User: The target is the outer membrane lipoprotein-sorting protein from Terrabacteria group bacterium ANGP1.

Target sequence: MAAAAAMMVAVGLPGERAAAQVPSPDEIIARVSEASASISGIADAAFKLWIKKPVTERPNCVFSGTLRLDQGRQTLTVEERTAGTFCWAVNQYVVGRLFEASEPVGAFLSRFDLTVLGQKLVDDDRYYLVQGKARDPKNNPRGLIAWIDYDRGLVIDGTLQYGWGTIDAEQRYSLINGVWVLTEQVLHSAKFDATLDASYSNFRFASP

Starting nanobody, numbered sequentially along the chain: EVQLVESGGGLVQAGGSLRLSCVASGITLSEARLAWYRQPPGNERDWVATIGFRRGYYADSVKGRFTVSRDNAKNTLYLQMNSLEPEDTATYYCWDLFREIWGQGTLVTVSS

Here is the predicted structure of the unmutated complex.
């Protein structure tokens, strides 16, 4: 999920509100866009990816290297990988392509007509279950389901629907130097019976 | 034709347990995204639980008492409901989030 690598800015929490107030789709997009607009705090990070096929605890391919961030664009440089033709092909046709088309998550969400289907509190944060249908029916993905932490502007868990199948994503964030950053990500395709685990570390913050 | 059929509802005393089933046909459950909703008498349908890839998500009212799971070999989604309360009385529905298809529902009545 290229959009999931976008950095977020820590924001002040709104004052306490009743849990029944549901934001509009535009407010959700604005909040996520605000949180994801900042790459001002982070210049690069180390990454490690584990690809498992079939789904097991032992990965078939491991990749590591550097993720660079520039104004919401991400560039992945693989510096080490599991040897062999299979993992070479996975690097060329999956890893490279997965991050090549990245865009800020707010811009990505704006391509959909969103509907709030549910809500909950998690550690006093307002979470919303959001369904999206692509505004242009020719576009992929055609649909999405996502849990969004509205108070922090983070996409927590989601499913992207493509014509060929679905990709599930689960994401964990950590507070580092006052910024909520994506530190762990799991992507799963049931069609290909494959899982990609990613970790991001050694965040280097850009000088002003 | 995609169909979702719920079962397992019934009358139960407060503090009791029930397991609901949602059998899907015409789709592969691993490719579907399903959720449990419930409609209390005289009220709108409320979200109860969604199963993600590795985690279940639950409405605050059922957290710690309900567990969502799936069995892909049986093409079945489950809702295990423990420590039932009268407020859990509702018709429970399985919902396909992408296809926007509801099952017929199964009634759960929790008596005091």
């Amino acid at each position: 999920m290229a959009a999931a690598a976008a950095m977020m800015v820590a924001v002040g929490l709104p004052g306490e509100r009743a849990a029944a107030q549901v934001p509009s789709p535009d407010e959700i997009i604005a909040r996520v866009s605000e949180a994801s607009a900042s790459i001002s705090g982070i210049a690069d990070a180390a990454f490690k990816l584990w690809i498992k096929k079939p789904v097991t605890e032992r990965p078939n391919c491991v990749f590591s290297g550097t993720l660079r961030l520039d104004q919401g664009r991400q560039t992945l440089t693989v510096e080490e990988r599991t040897a062999g033709t299979f993992c070479w092909a996975v690097n060329q046709y999956v890893v490279g392509r997965l991050f090549e088309a990245s865009e800020p998550v707010g811009a990505f969400l704006s391509r959909f007509d969103l509907t709030v289907l549910g809500q909950k509190l998690v550690d006093d944060d307002r979470y919303y279950l959001v369904q999206g249908k692509a505004r242009d029916p020719k576009n992929n993905p055609r649909g999405l389901i996502a849990w969004i932490d509205y108070d922090r502007g983070l996409v927590i868990d989601g499913t992207l629907q493509y014509g060929w199948g679905t990709i599930d994503a689960e994401q964990r964030y950590s507070l580092i130097n006052g910024v909520w950053v994506l530190t762990e990500q799991v992507l799963h395709s049931a069609k290909f019976d494959a899982t990609l685990d990613a970790s991001y570390s050694n965040f280097r913050f850009a000088s002003p | 034709e995609v169909q979702l059929v719920e079962s397992g509802g019934g009358l139960v005393q407060a503090g009791g347990s029930l397991r609901l089933s949602c059998v899907a046909s015409g789709i592969t459950l691993s490719e579907a995204r399903l959720a449990w909703y419930r409609q209390p008498p005289g009220n709108e349908r409320d979200w109860v639980a969604t199963i993600g890839f590795r985690r279940g998500y639950y409405a605050d009212s059922v957290k710690g008492r309900f567990t969502v799971s799936r069995d892909n070999a049986k093409n079945t989604l489950y809702l295990q409901m423990n420590s039932l309360e009268p407020e859990d009385t509702a018709t429970y529905y399985c919902w396909d989030l992408f296809r926007e298809i509801w099952g017929q529902g199964t009634l759960v009545t929790v008596s005091s």

All structures and binding outcomes here are computed predictions, not laboratory measurements.

In a word or two, what is the binding consequence of the nanobody replacement E100D?

Model: Predicted decline. In CDR3, E100 hydrogen-bonds to target Q131 and forms a salt bridge with K133. The shorter aspartate may reach them less well, though the variant has no reliable pose. The starting design remains the reference, the best so far.

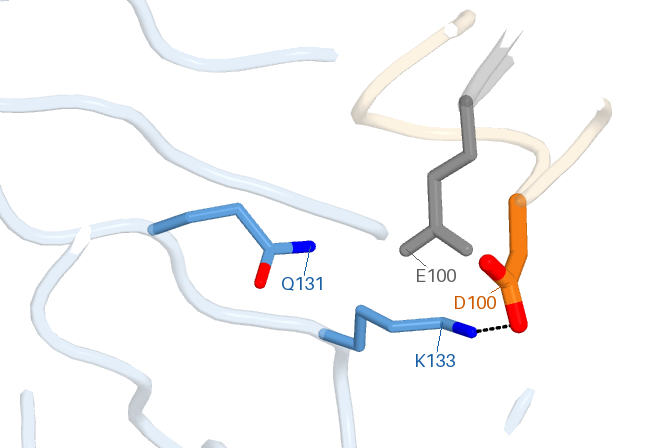
E100D beside target Q131 and K133, with the old side chain gray, the new one orange and target residues blue. In every panel, a dashed line is a polar contact in that particular model; the text counts only contacts that most of the models share.

User: Characterise the binding outcome of R55E+F98Y.

Model: Greatly impaired binding is predicted. R55 in CDR2 pairs with target E170, while F98 in CDR3 rests against target G143, L144, I145, T159 and Q161. Charge repulsion or a poorly accommodated hydroxyl could be responsible, but the pose is uncertain and the effects cannot be separated.

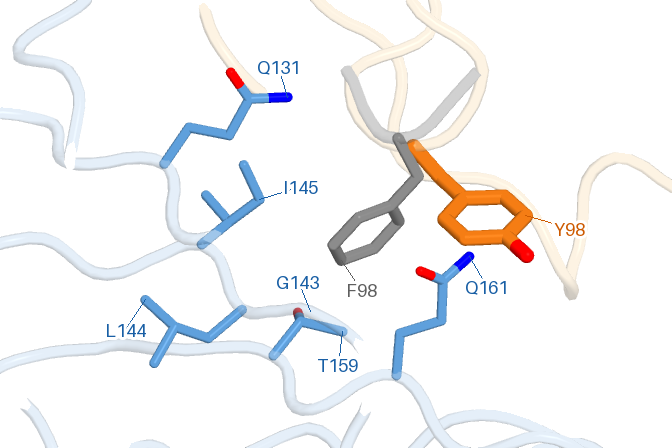
F98Y laid onto the reference pose, near target L144, I145, T159 and Q161.

User: What does E31Y do to the strength of the complex?

Model: It is predicted to weaken it. E31 in CDR1 only grazes target G165, T166, A190 and K191, and the variant cannot be placed confidently, so the contacts do not explain the loss.

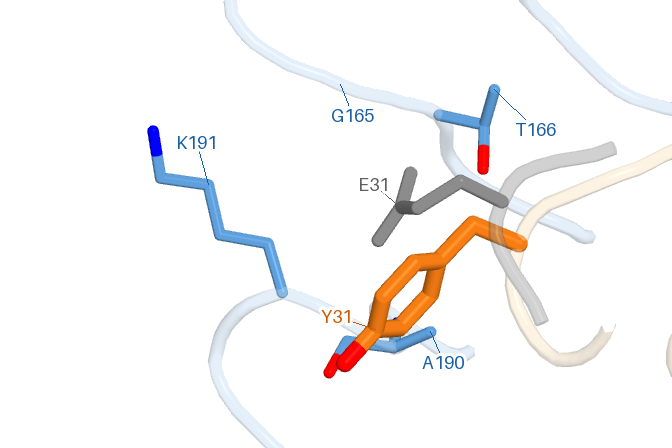
E31Y laid onto the reference pose, near target G165, T166, A190 and K191.

User: Sum up the consequence of R55L+E100T.

Model: A predicted decline. The replacements remove the charges that pair with target E170 and K133. Either loss could matter, but no dependable pose shows what the new residues do.

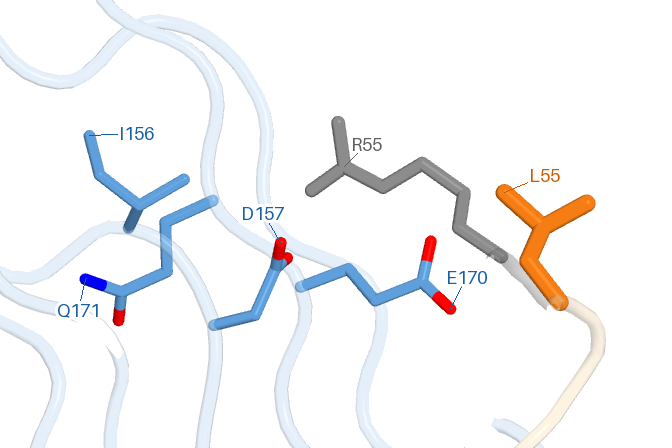
R55L near target D157 and E170.

User: How does binding fare with F53K+Y57F?

Model: It is severely impaired in the prediction, with no trustworthy pose. In the reference's CDR2, F53 lies against target D168, E170 and H188, while Y57 contacts target W147 and hydrogen-bonds to D157. Losing the first residue's ring, the second's hydroxyl or both may outweigh any attraction between lysine and the nearby acids.

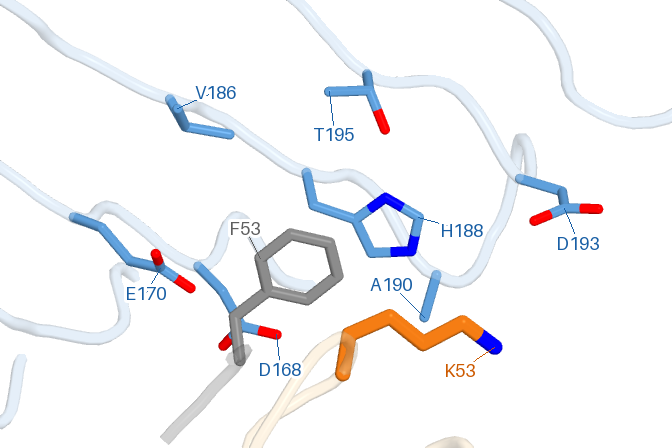
F53K near target D168, E170 and H188.

User: What does L97Q do to the complex?

Model: It weakens the modelled binding. L97 in CDR3 touches target I145, and its backbone hydrogen-bonds to target Q131. Glutamine could keep a backbone bond, so a poorer hydrophobic match is the likelier cause, although its placement is unresolved.

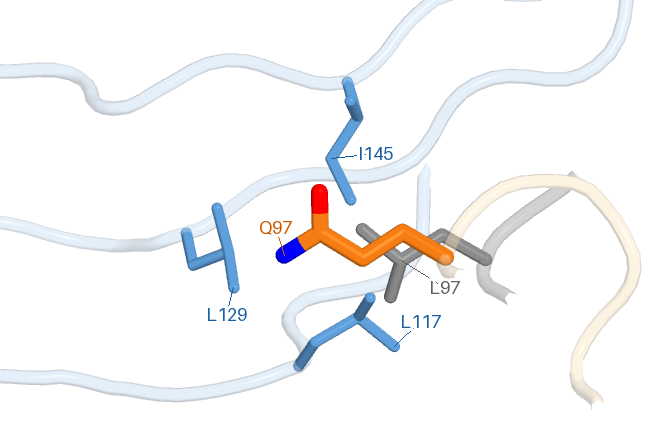
L97Q near target L117, L129 and I145.

User: Briefly, what is the consequence of R55M?

Model: A computed decline. Methionine is long and flexible but cannot form arginine's salt bridge with target E170. The pose is uncertain, yet this single replacement suggests that the pairing helps the starting design.

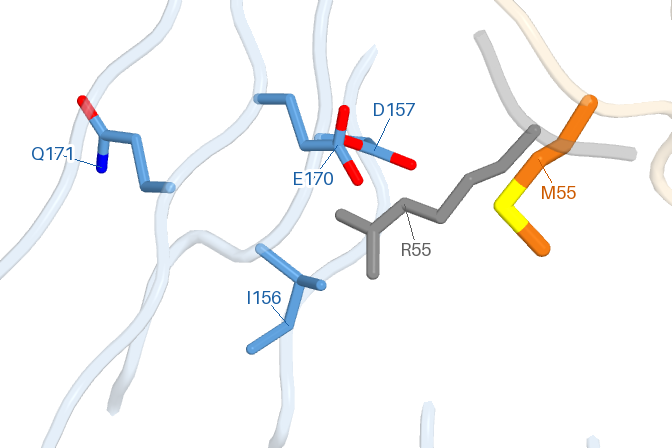
R55M near target D157 and E170.

User: Characterise the outcome of Y58S+E100D.

Model: Improved binding is predicted, and this becomes the reference. S58 in CDR2 keeps the backbone hydrogen bond to target K120, while D100 loses glutamate's bonds and only brushes target K133. Elsewhere, binder W47 gains contact with target G118, and binder W95 with target L117. Since E100D alone does worse, Y58S appears to help in this pairing, perhaps by letting the nanobody settle differently.

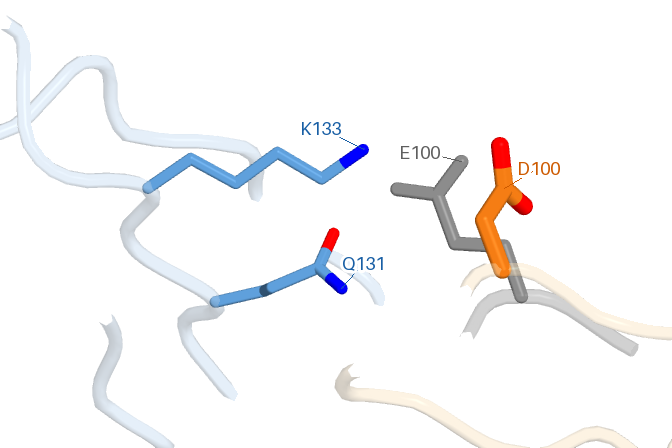
E100D in the double variant, beside target Q131 and K133.

User: What does F53W+R99N do to the strength of the complex?

Model: It is predicted to strengthen it, and both replacements carry forward. In the reference, F53 contacts target D168, V186 and H188. The larger W53 keeps these, adds target E170 and T195, and hydrogen-bonds to H188, which phenylalanine's ring cannot do. Position 99 in CDR3 has no stable contact before or after, so tryptophan is the likelier contributor, though the trial does not isolate it.

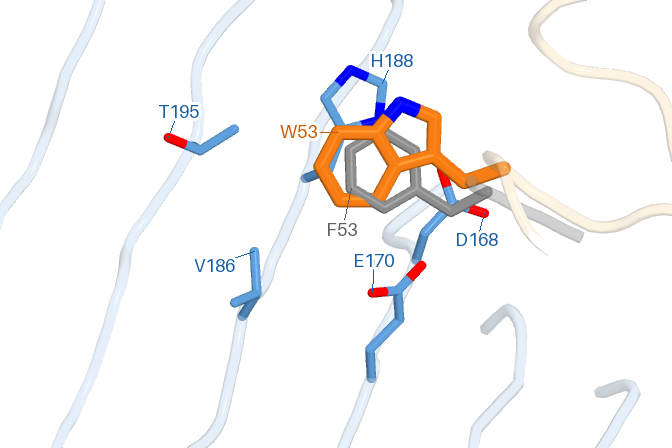
F53W among target D168, E170, V186, H188 and T195.

User: Describe the consequence of W53N+F98N.

Model: A large predicted decline, with no reliable pose. W53 covers the patch around target H188, and F98 covers target L144, I145, T159 and Q161. Small, polar asparagines probably cannot replace those broad contacts across the target's strands.

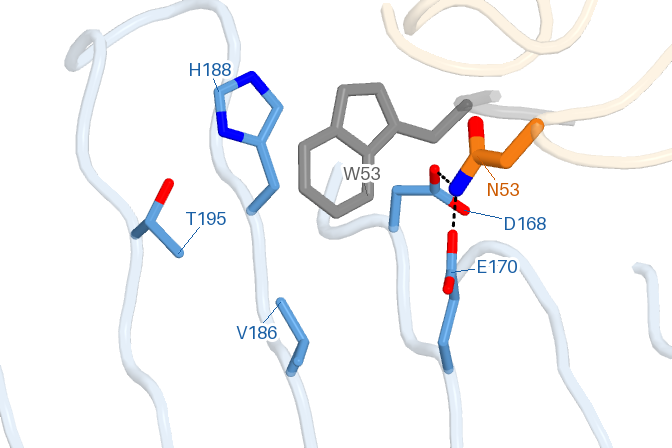
W53N near target E170, V186, H188 and T195.

User: What is the binding outcome of G52I?

Model: Improved binding in the prediction, making this the reference. G52 in CDR2 has no lasting contact, whereas isoleucine fits against target I145, D157 and G158, apparently filling unused space. Binder E31 also gains hydrogen bonds to target T166 and the backbone of K191. The gain comes despite binder R55 losing a salt bridge with target D157, and binder F98 losing contact with target I145.

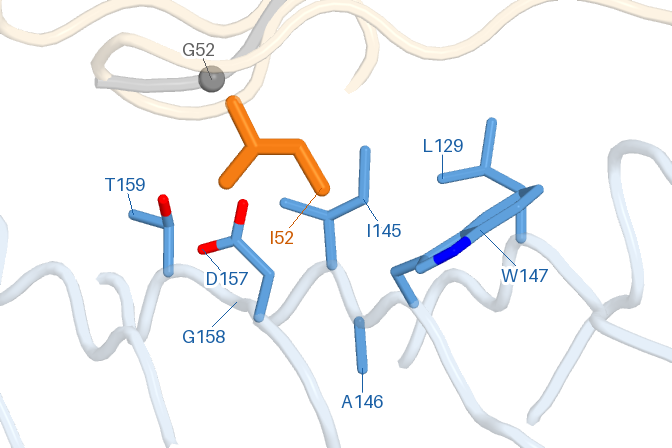
G52I near target I145, D157 and G158.

User: How does R33N+I52P affect the strength of the complex?

Model: It sharply weakens the computed binding. R33 in CDR1 hydrogen-bonds to target T159 and forms a salt bridge with D168, but asparagine retains only the contact with target I145. Proline likewise keeps I145 while losing target D157 and G158, and binder E31's hydrogen bonds disappear. Both replacements shed contacts, so neither takes sole blame.

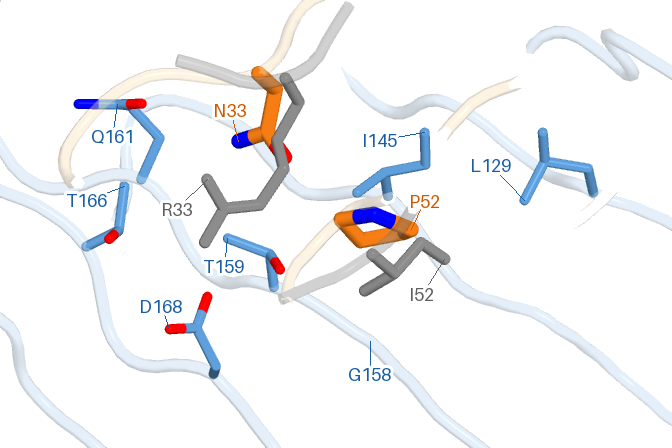
R33N+I52P near target I145, G158, T159 and D168.

User: Sum up the consequence of S58T+L97Y.

Model: A predicted decline. Both positions keep their backbone hydrogen bonds, and Y97 adds target L129 to leucine's contacts with L117 and I145. Binder R33 loses target I145 but gains a hydrogen bond to T166, and other contacts appear too. These changes do not readily explain the result.

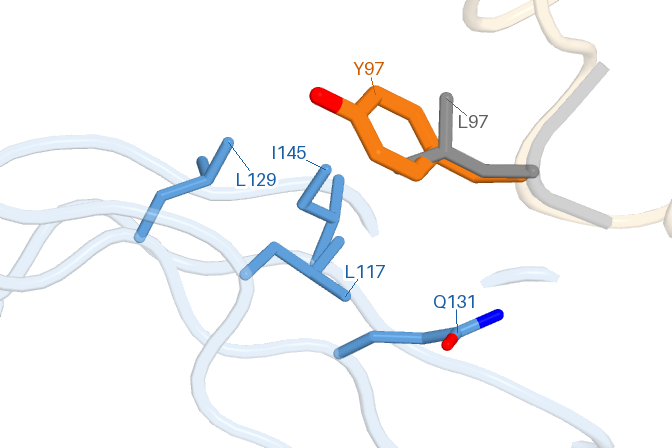
L97Y near target L117, L129, Q131 and I145.

User: Characterise the binding outcome of I52K.

Model: Greatly impaired binding is expected. Lysine still touches target I145 and forms a salt bridge with D157, but loses isoleucine's packing against D157 and G158. Binder T50 also parts from target L129. The new charge pair probably cannot repay the poorer fit and the cost of burying a charge.

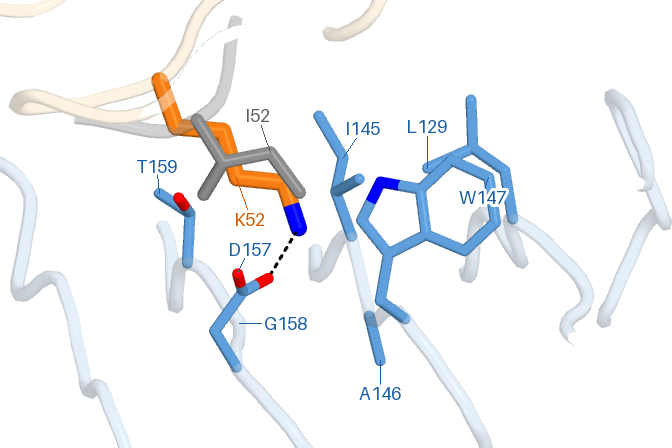
I52K near target L129, I145, D157 and G158.

User: What does R55I+S58Y do to the strength of the complex?

Model: Nothing notable is predicted, so the reference stays. Here R55 touches target E170 without a salt bridge and sits near the like-charged target R172. Isoleucine keeps the contact without that charge, while Y58 loses the backbone hydrogen bond to target K120. A benefit and a cost may cancel, or both may be small.

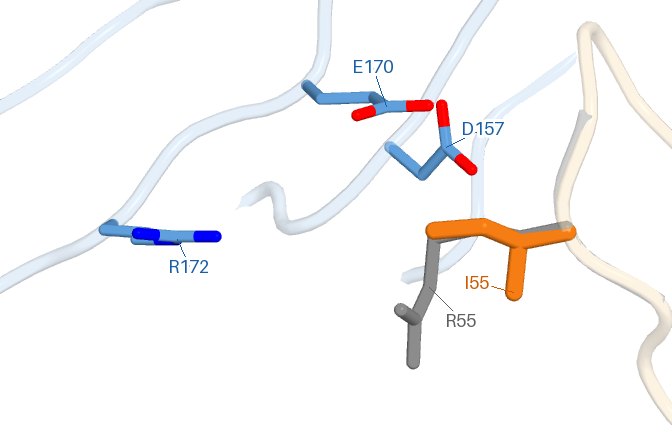
R55I near target D157, E170 and R172.

User: Briefly describe the consequence of W95Q+F98E.

Model: A steep computed decline. In CDR3, Q95 loses tryptophan's contact with target L117. E98 keeps target Q161 and gains a salt bridge with R142, but gives up L144 and T159. Binder E31's hydrogen bonds vanish as well. An added charge pair again seems a poor substitute for packing.

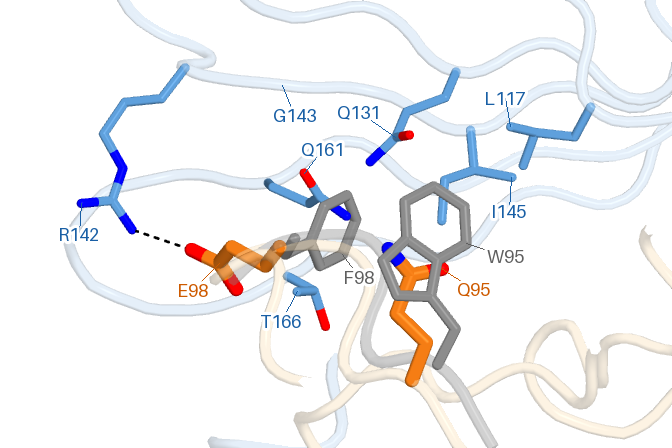
W95Q+F98E near target L117, R142 and Q161.

User: How does binding fare with F98I?

Model: It is predicted to be impaired. Isoleucine keeps target Q161 but loses L144 and T159, and binder R33 slips off target I145. Hydrophobicity alone seems insufficient here without phenylalanine's reach and flat shape.

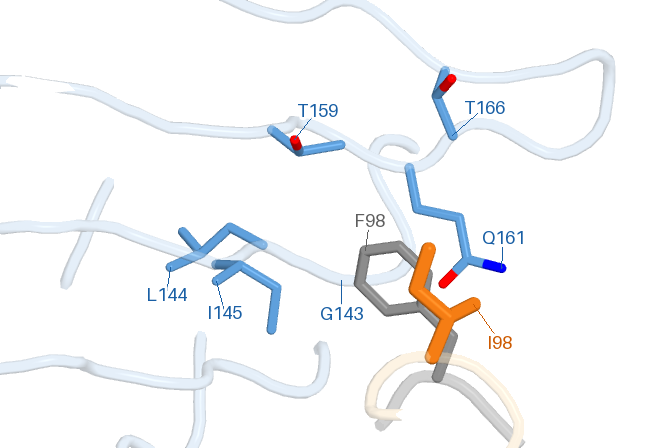
F98I near target L144, I145, T159 and Q161.

User: Which design comes out best, and what does this target want from a binder?

Model: The best carries G52I+F53W+Y58S+R99N+E100D. Its modelled interface is confident, and its predicted binding is far better than the starting design's.

Its sequence: EVQLVESGGGLVQAGGSLRLSCVASGITLSEARLAWYRQPPGNERDWVATIIWRRGYSADSVKGRFTVSRDNAKNTLYLQMNSLEPEDTATYYCWDLFNDIWGQGTLVTVSS

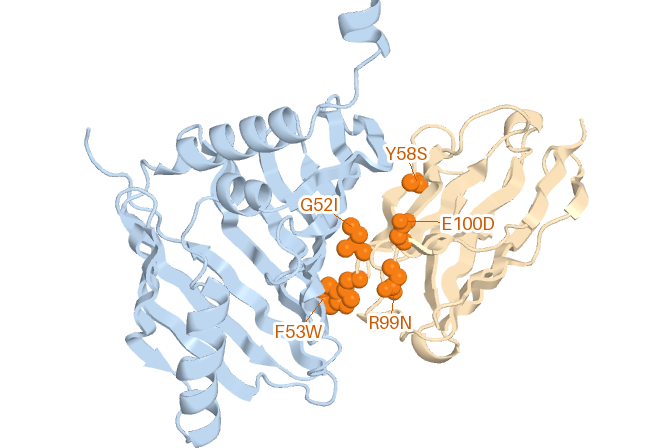
The whole final complex, with the target pale blue, the binder pale orange and side chains that differ from the start as orange spheres.

The predictions favor broad packing across the target's strands. In CDR2, that means isoleucine at 52 against target I145, D157 and G158, and a large aromatic at 53 over target V186 and H188. In CDR3, they favor leucine at 97 over glutamine or tyrosine, and phenylalanine at 98 against target L144, T159 and Q161. Binder W47, T50 and W95 extend this surface, though none is tested alone.

Polar contacts surround the packing: binder R33 pairs with target D168, binder R54 with target E170, and binder Y57 with target D157, while binder E31 bonds to target T166 and K191. Binder position 58 holds target K120 through its backbone, so a small serine suffices. The salt bridges from binder positions 55 and 100 appear useful at the start, but the best design does without them.

The predictions argue against lysine at 52, tyrosine at 31, and combinations that trade the aromatics at 53, 95 or 98 for small polar or charged residues. Extra contacts are not always a gain, and variants that exchange packing for a new salt bridge fare much worse in predicted binding.